# A minibinder at the surface of D-aminoacyl-tRNA deacylase

The target is D-aminoacyl-tRNA deacylase from an unclassified Clostridium: MKIVLQRVSHASVTVDEKVIGAIGQGFLVLLGVSDTDTEEIADKMVDKLCKLRIFQDDQGKTNLSLADVGGELLVVSQFTLYADCRKGNRPSFIKAGAPELANRLYEYVVERCRTYVDKVEHGEFGADMKVELLNDGPFTLVLDSEEICR

The starting binder has 67 residues: RTPRFEIPQDPDGRLLRDPNFPGAVVIMKLPFERDGERFVQVTLVDEDGKLRVVNRPATPDDAPLFQ

The predicted pose of the binder on its target:
Amino acid sequence: MKIVLQRVSHASVTVDEKVIGAIGQGFLVLLGVSDTDTEEIADKMVDKLCKLRIFQDDQGKTNLSLADVGGELLVVSQFTLYADCRKGNRPSFIKAGAPELANRLYEYVVERCRTYVDKVEHGEFGADMKVELLNDGPFTLVLDSEEICR
Amino acid sequence: RTPRFEIPQDPDGRLLRDPNFPGAVVIMKLPFERDGERFVQVTLVDEDGKLRVVNRPATPDDAPLFQ
């Protein structure tokens, strides 16, 4: 499971010119599901991202968590996190989870986030989505379950 | 300025690229300024399939990101 996490002042997702999810301060979470992902892997990834201390305190240090600042989550599926360009000029997505698995674990991740965070917004799996955000930093983290969930 | 990007259903025609990373698929580009200089933070999947976050100086081709 791969996550690109973006610290934001606000973010939103639009489908068919309609905003379907929006947050204030918190994280934009781009989620990539692999063909070997499980609910146990998802549990560990969600626990990790929700416990990150990357918001600034009153001394300017990154000591505060989502919970400390009342931060929100916008979770958007992004299969291109599993792009593979090793076999020619056109990327393949062989390691990306099949649509049924990817959607099931996407929904699972959203529900698990709601055990940590009051406001969890999400995109629409399988839709063409337009994402808008104001980066707070920029501050971008990559979380890879193969490195975190050993 | 608020960056925008699309998440397409068909990857063949709408994948983001960056000439500075010719073998990579770009996930997003975030413009920022530091000490009066313009930069772009590029989140990408490299040729080996690894997610990377790279800051680079802006080029004239990046001007739309700062509009």

The binder's first strand pairs backbone to backbone with target Met129, Val131 and Leu133. The following loop reaches target Phe79 and Phe93, while the other three strands cover a surface that includes target Val4, Leu81 and Pro138.

All structures and outcomes here are model predictions, not experimental results. Each candidate is compared with the parent sequence, meaning the best design so far.

## The first strand and nearby loops

The first candidate carries R1S and D10W, and is predicted to bind better than the starting design. Binder position 1 makes no steady contact before or after. In the loop, Asp10 has no steady partner, while Trp10 grazes target Phe79. An aromatic ring may suit that greasy neighbor, though neither substitution is tested alone. Both are carried forward.

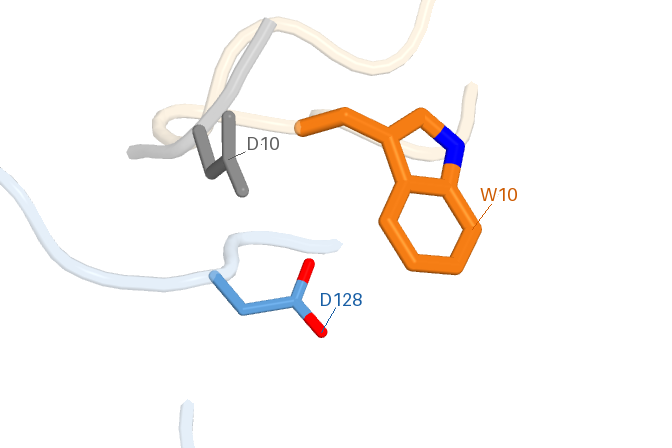
D10W near target Asp128, with the old binder overlaid on the new pose, the old side chain gray, the new one orange and the target blue. Here and below, any dashes link polar atoms that lie close in one sampled model; the text follows the consensus of the predictions, so the two can differ.

With E6F, P11K, G13A and Q67R, the binder's modelled hold loosens. Phe6 rests against target Lys130, where this parent's Glu6 has no lasting contact, but Ala13 loses glycine's light touch on target Phe79. Binder positions 11 and 67 stay unengaged. The loop may miss the backbone shapes that proline and glycine favor.

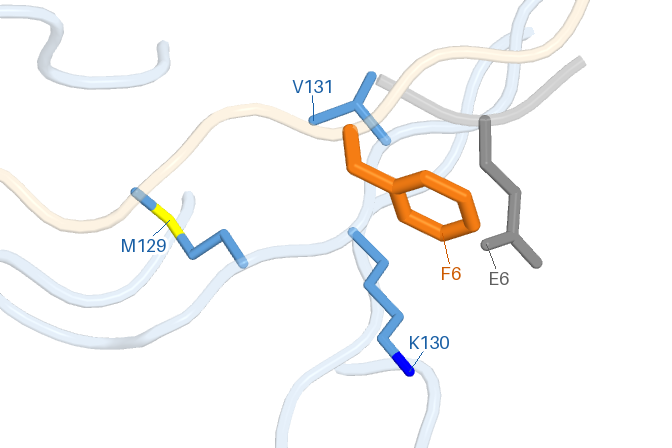
E6F in overlay, beside target Met129, Lys130 and Val131.

For the R4E and R17T variant, predicted binding deteriorates. Binder Arg4 forms a salt bridge with target Glu132, and loop residue Arg17 brushes target Pro91. Neither replacement finds a steady partner, so the cost could come from either position.

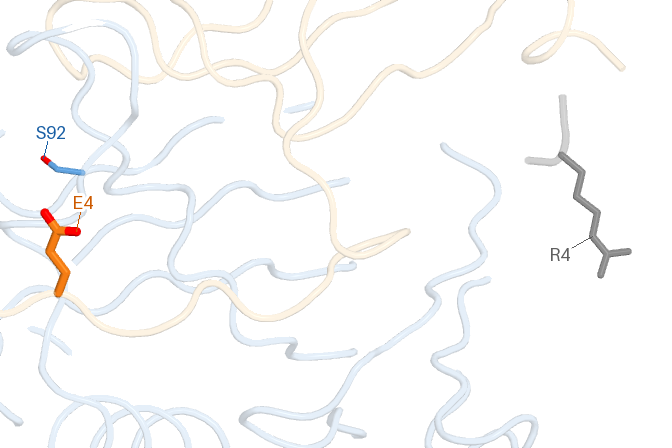
R4E in overlay, with target Ser92.

With E6R and Q41V in place, the binder is expected to underperform the parent sequence by a wide margin. Arg6 gains a salt bridge to target Asp128. On the third strand, Val41 still meets target Pro138 but cannot make glutamine's hydrogen bond to target Thr140, a loss that may outweigh the new charge pair.

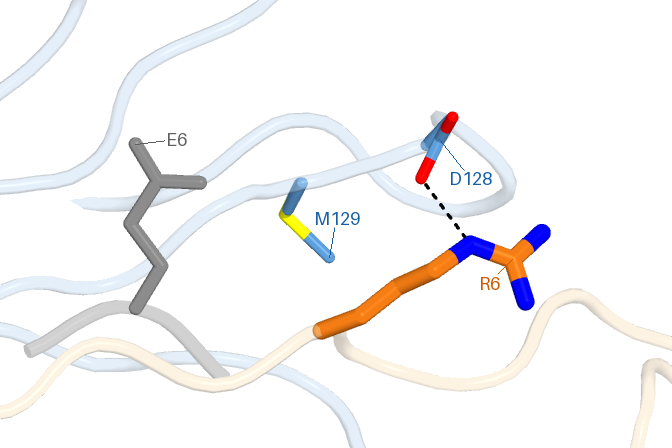
E6R in overlay, beside target Asp128 and Met129.

According to the prediction, the R4H and E47W variant binds about as well as the parent sequence. His4 gives up the salt bridge but lies against target Lys130 and Glu132. In a loop, Trp47 skims target Cys85, as glutamate does, and also Arg86. The bridge may be dispensable, but neither substitution is kept.

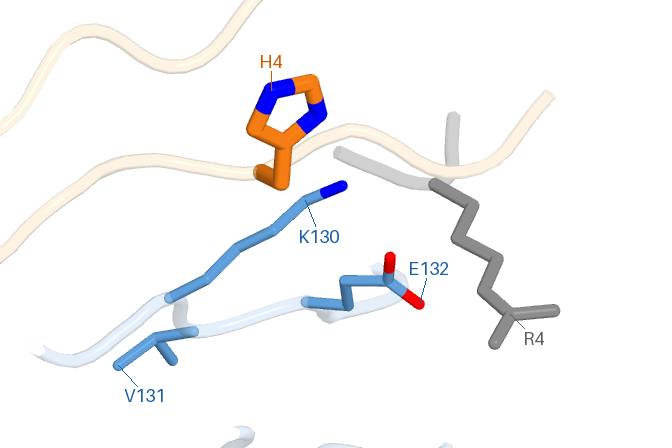
R4H in overlay, with target Lys130, Val131 and Glu132.

## Hydrophobic side chains across the strands

With P11L, I27M, M28I and V45W, the computed hold loosens sharply. In the parent sequence, Ile27 sits on target Thr80 and Leu81, and Val45 on target Leu81 and Ala83. Binder Met28 makes only glancing contacts and Pro11 no steady ones. The variant cannot be placed reliably, so crowding by the large tryptophan is only a guess.

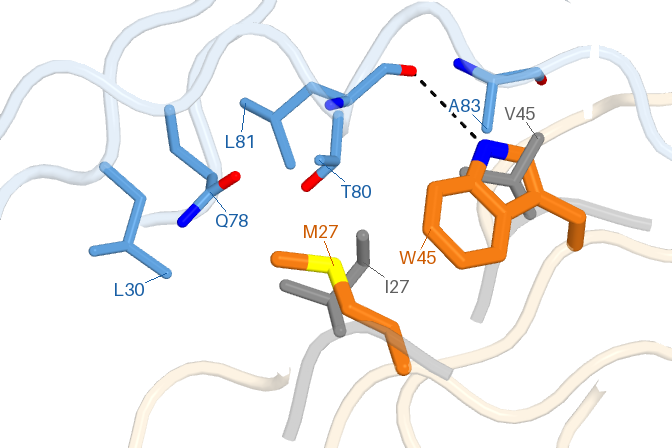
V45W and I27M, with target Leu30, Gln78, Thr80, Leu81 and Ala83.

For F5I with P11K, binding is predicted to weaken. Like phenylalanine, Ile5 leans on target Leu133, and it adds a backbone hydrogen bond to target Val131. Lys11 grazes target Gly126, while binder Thr2 and Trp10 pick up target Leu134 and Phe93, respectively. These gains do not explain the decline.

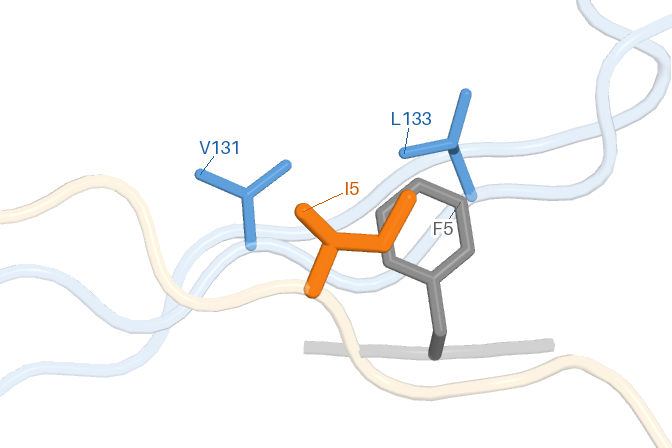
F5I in overlay, beside target Val131 and Leu133.

With R4K, F5A, I7F and M28K in place, the binder falls far behind the parent sequence in the model. The first three replace residues resting on target Glu132, Leu133 and Val131, and the last puts a charge where methionine brushes target Val4 and Leu30. No dependable binding arrangement emerges, perhaps because the hydrophobic fit changes in several places at once.

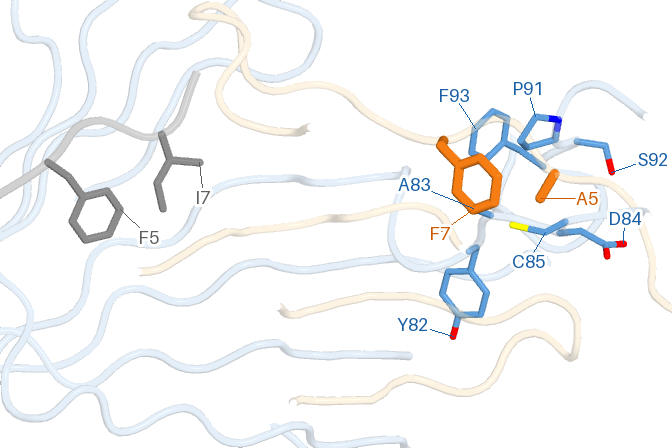
I7F and F5A, with the variant laid onto the earlier pose, alongside target Tyr82 to Cys85 and Pro91 to Phe93.

The candidate with P3M, R4E, F5L and E47V is predicted to bind better than the parent sequence. Where Pro3 only grazes target Leu133, Met3 nestles against it and forms a backbone hydrogen bond. Leu5 trades target Leu133 for Leu30 and bonds to the backbone of target Val131. Glu4 exchanges the salt bridge for contact with target Lys130, and Val47 stays peripheral.

Improved strand pairing is a plausible explanation, since proline lacks a backbone NH and often fits strands poorly. The Arg4 salt bridge is evidently not required in this combination. All four substitutions join the parent sequence.

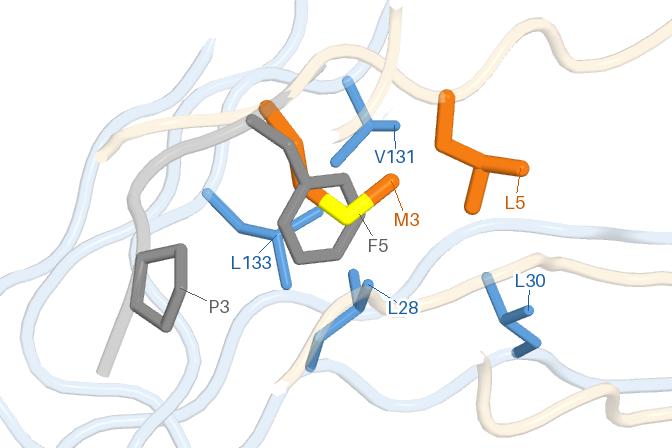
F5L and P3M in overlay, with target Leu28, Leu30, Val131 and Leu133.

## Around target Lys2, Gln6 and Pro138

With Q9F, W10F, G49Q and L51Y, the predicted hold becomes much looser. In the current parent, Trp10 lies against target Phe79, Pro99 and Phe125 and bonds to the Gly126 backbone. Phe10 merely skims target Asp128, although Phe9 bonds to that residue through its backbone and reaches target Gly126.

On the fourth strand, Gln49 swaps glycine's bond to target Lys2 for bonds to target Ala83 and Cys85. Tyr51 bonds to target Leu81 but loses leucine's contact with target Val4. The new polar contacts may not repay the lost hydrophobic ones.

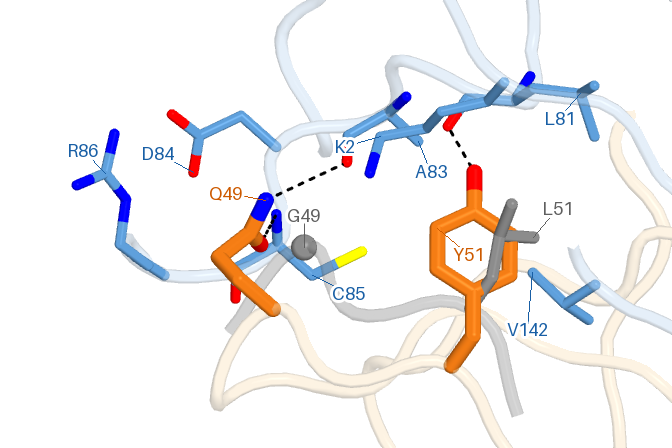
L51Y and G49Q, with target Lys2, Leu81, Ala83 to Arg86 and Val142.

For the M3F, E6D, Q41N and D48A variant, computed binding declines. Phe3 retains the backbone bond to target Leu133 but loses methionine's packing there, one possible cause. Asn41 preserves the contacts with target Pro138 and Thr140, Asp6 avoids Glu6's close approach to the like-charged target Asp128, and binder position 48 still just brushes target Arg86.

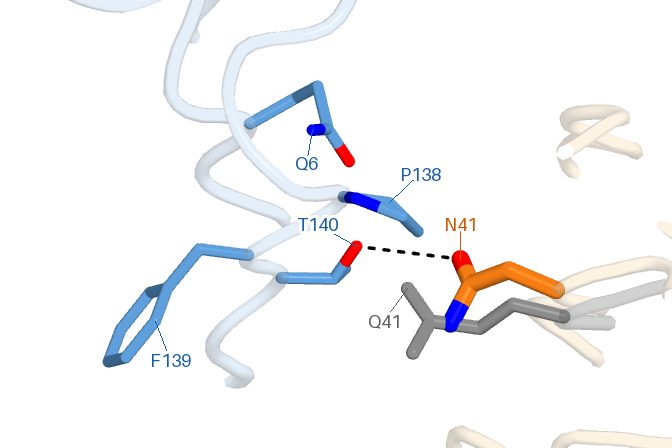
Q41N beside target Gln6, Pro138, Phe139 and Thr140.

With M28E and F32I on the second strand, the binder is predicted to underperform the parent sequence badly. Glu28 hydrogen-bonds to target Gln6, which methionine simply rests against, and Ile32 keeps phenylalanine's contact with target Pro138. Elsewhere, binder Ile7 and Pro8 lose target Val131 and Phe79. Partly burying a charge could be costly, as could shrinking the side chain at position 32.

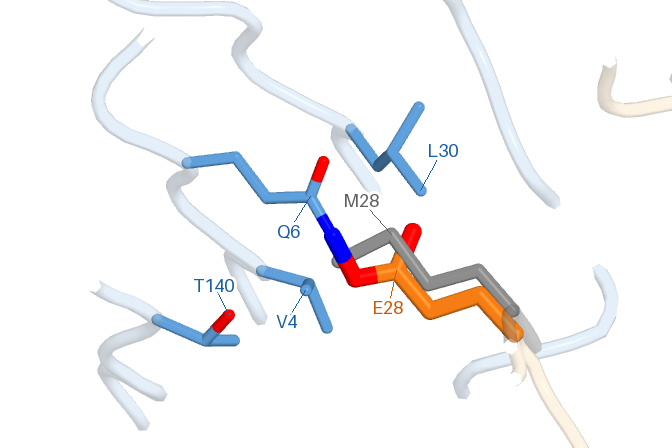
M28E among target Val4, Gln6, Leu30 and Thr140.

## From the binder's N-terminus to the long loop

According to the prediction, the S1F, T2H, F32L and V47W variant binds far worse than the parent sequence. Phe1 and His2 add hydrogen bonds to target Asn135 and Glu132, while binder positions 32 and 47 keep their partners. Farther along the first strand, however, Leu5 shifts from target Leu30 to Leu133, and Ile7 loses target Val76 and Val131. Gains at the tip may come at the expense of that packing.

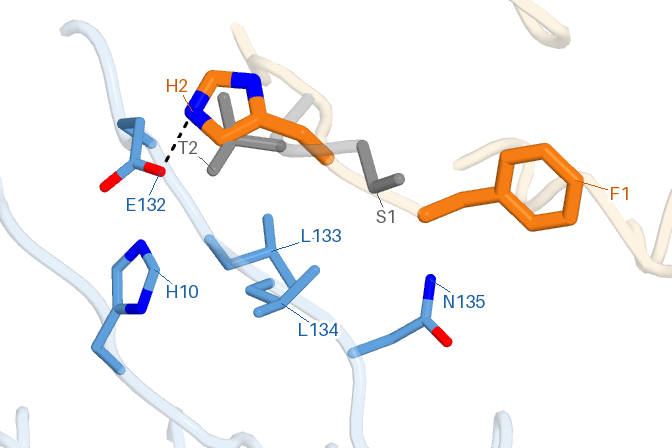
T2H and S1F, with target His10 and Glu132 to Asn135.

With I7W and L51F, the modelled grip weakens greatly. Binder Ile7 fits among target Val76, Gln78, Met129 and Val131, and Leu51 among target Lys2, Val4, Leu81 and Val142. Aromatic rings may be too bulky for one or both spaces, but the model offers no trustworthy placement to confirm this.

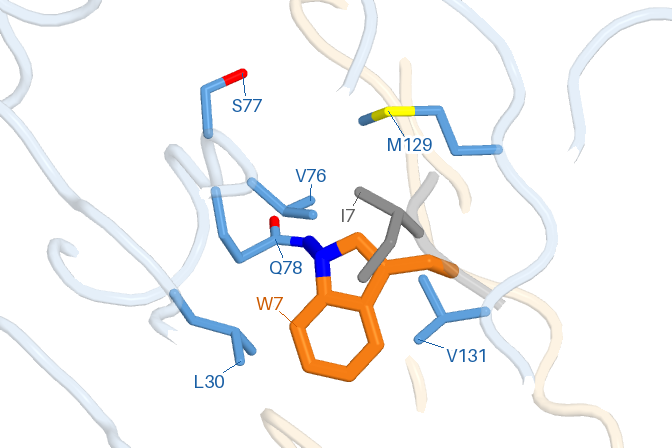
I7W with target Leu30, Val76 to Gln78, Met129 and Val131.

For the Q9G and L15V variant, predicted binding improves. Gly9 replaces glutamine's packing against target Asp128 with a backbone hydrogen bond. Val15 keeps target Pro91 and trades Phe93 for Thr80. Smaller residues may let the loop settle more comfortably, even though a few contacts fade elsewhere and binder Asp12 nears the like-charged target Asp128. Both substitutions are kept.

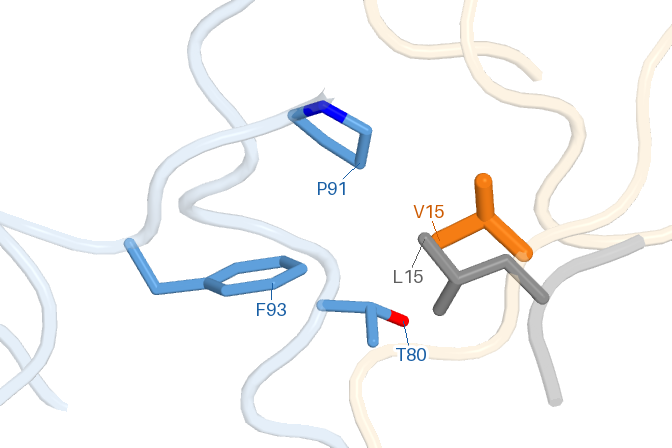
L15V beside target Thr80, Pro91 and Phe93.

With E6L and M28N in place, the binder is expected to trail the parent sequence. Leu6 lies against target Lys130 as glutamate does, but without the complementary charge. Asn28 replaces methionine's light contacts with a hydrogen bond to target Gln6, and binder Ile7 loses target Val76. Either substitution could be responsible.

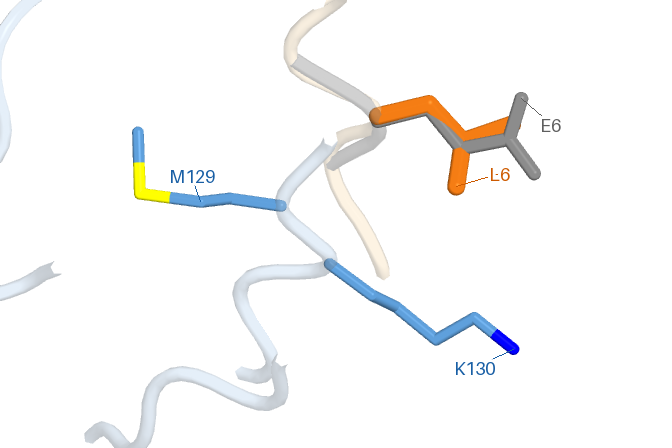
E6L beside target Met129 and Lys130.

## The whole interface

The best design overall carries R1S, P3M, R4E, F5L, Q9G, D10W, L15V and E47V. It is predicted to bind far better than the start, with a confidently modelled interface.

Its sequence is: STMELEIPGWPDGRVLRDPNFPGAVVIMKLPFERDGERFVQVTLVDVDGKLRVVNRPATPDDAPLFQ

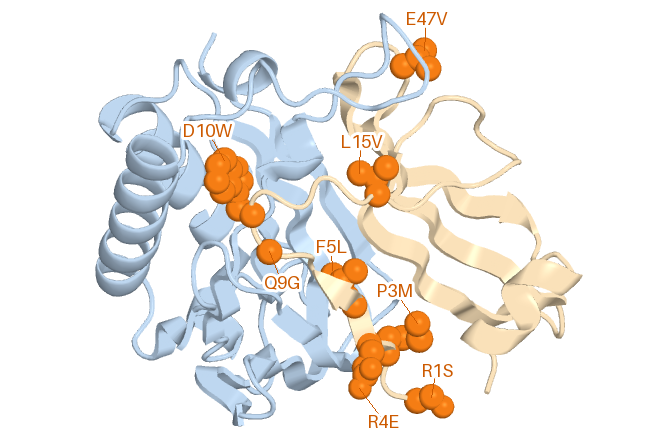
The final complex, with the target pale blue, the binder pale orange and side chains that differ from the start as orange spheres.

The predictions favor a first strand that pairs with target Met129, Val131 and Leu133 and carries nonaromatic hydrophobic side chains: Met3, Leu5 and Ile7. In the binder's loop, they favor Trp10 against target Phe79 and Pro99, together with the small Gly9 and Val15. Binder position 4 need not be positively charged.

Across the other strands, the favored design keeps Ile27 and Val45 on target Leu81, Leu51 on target Val4 and Val142, and Phe32 on target Pro138. Binder Gln41 and Gly49 supply hydrogen bonds to target Thr140 and Lys2.

The predictions argue against aromatic bulk at binder positions 7, 45 and 51, polar or charged replacements for Met28, and smaller residues in place of Phe32. Because these substitutions always come with others, each warning is an inference. Extra hydrogen bonds are best sought where they leave the hydrophobic packing intact.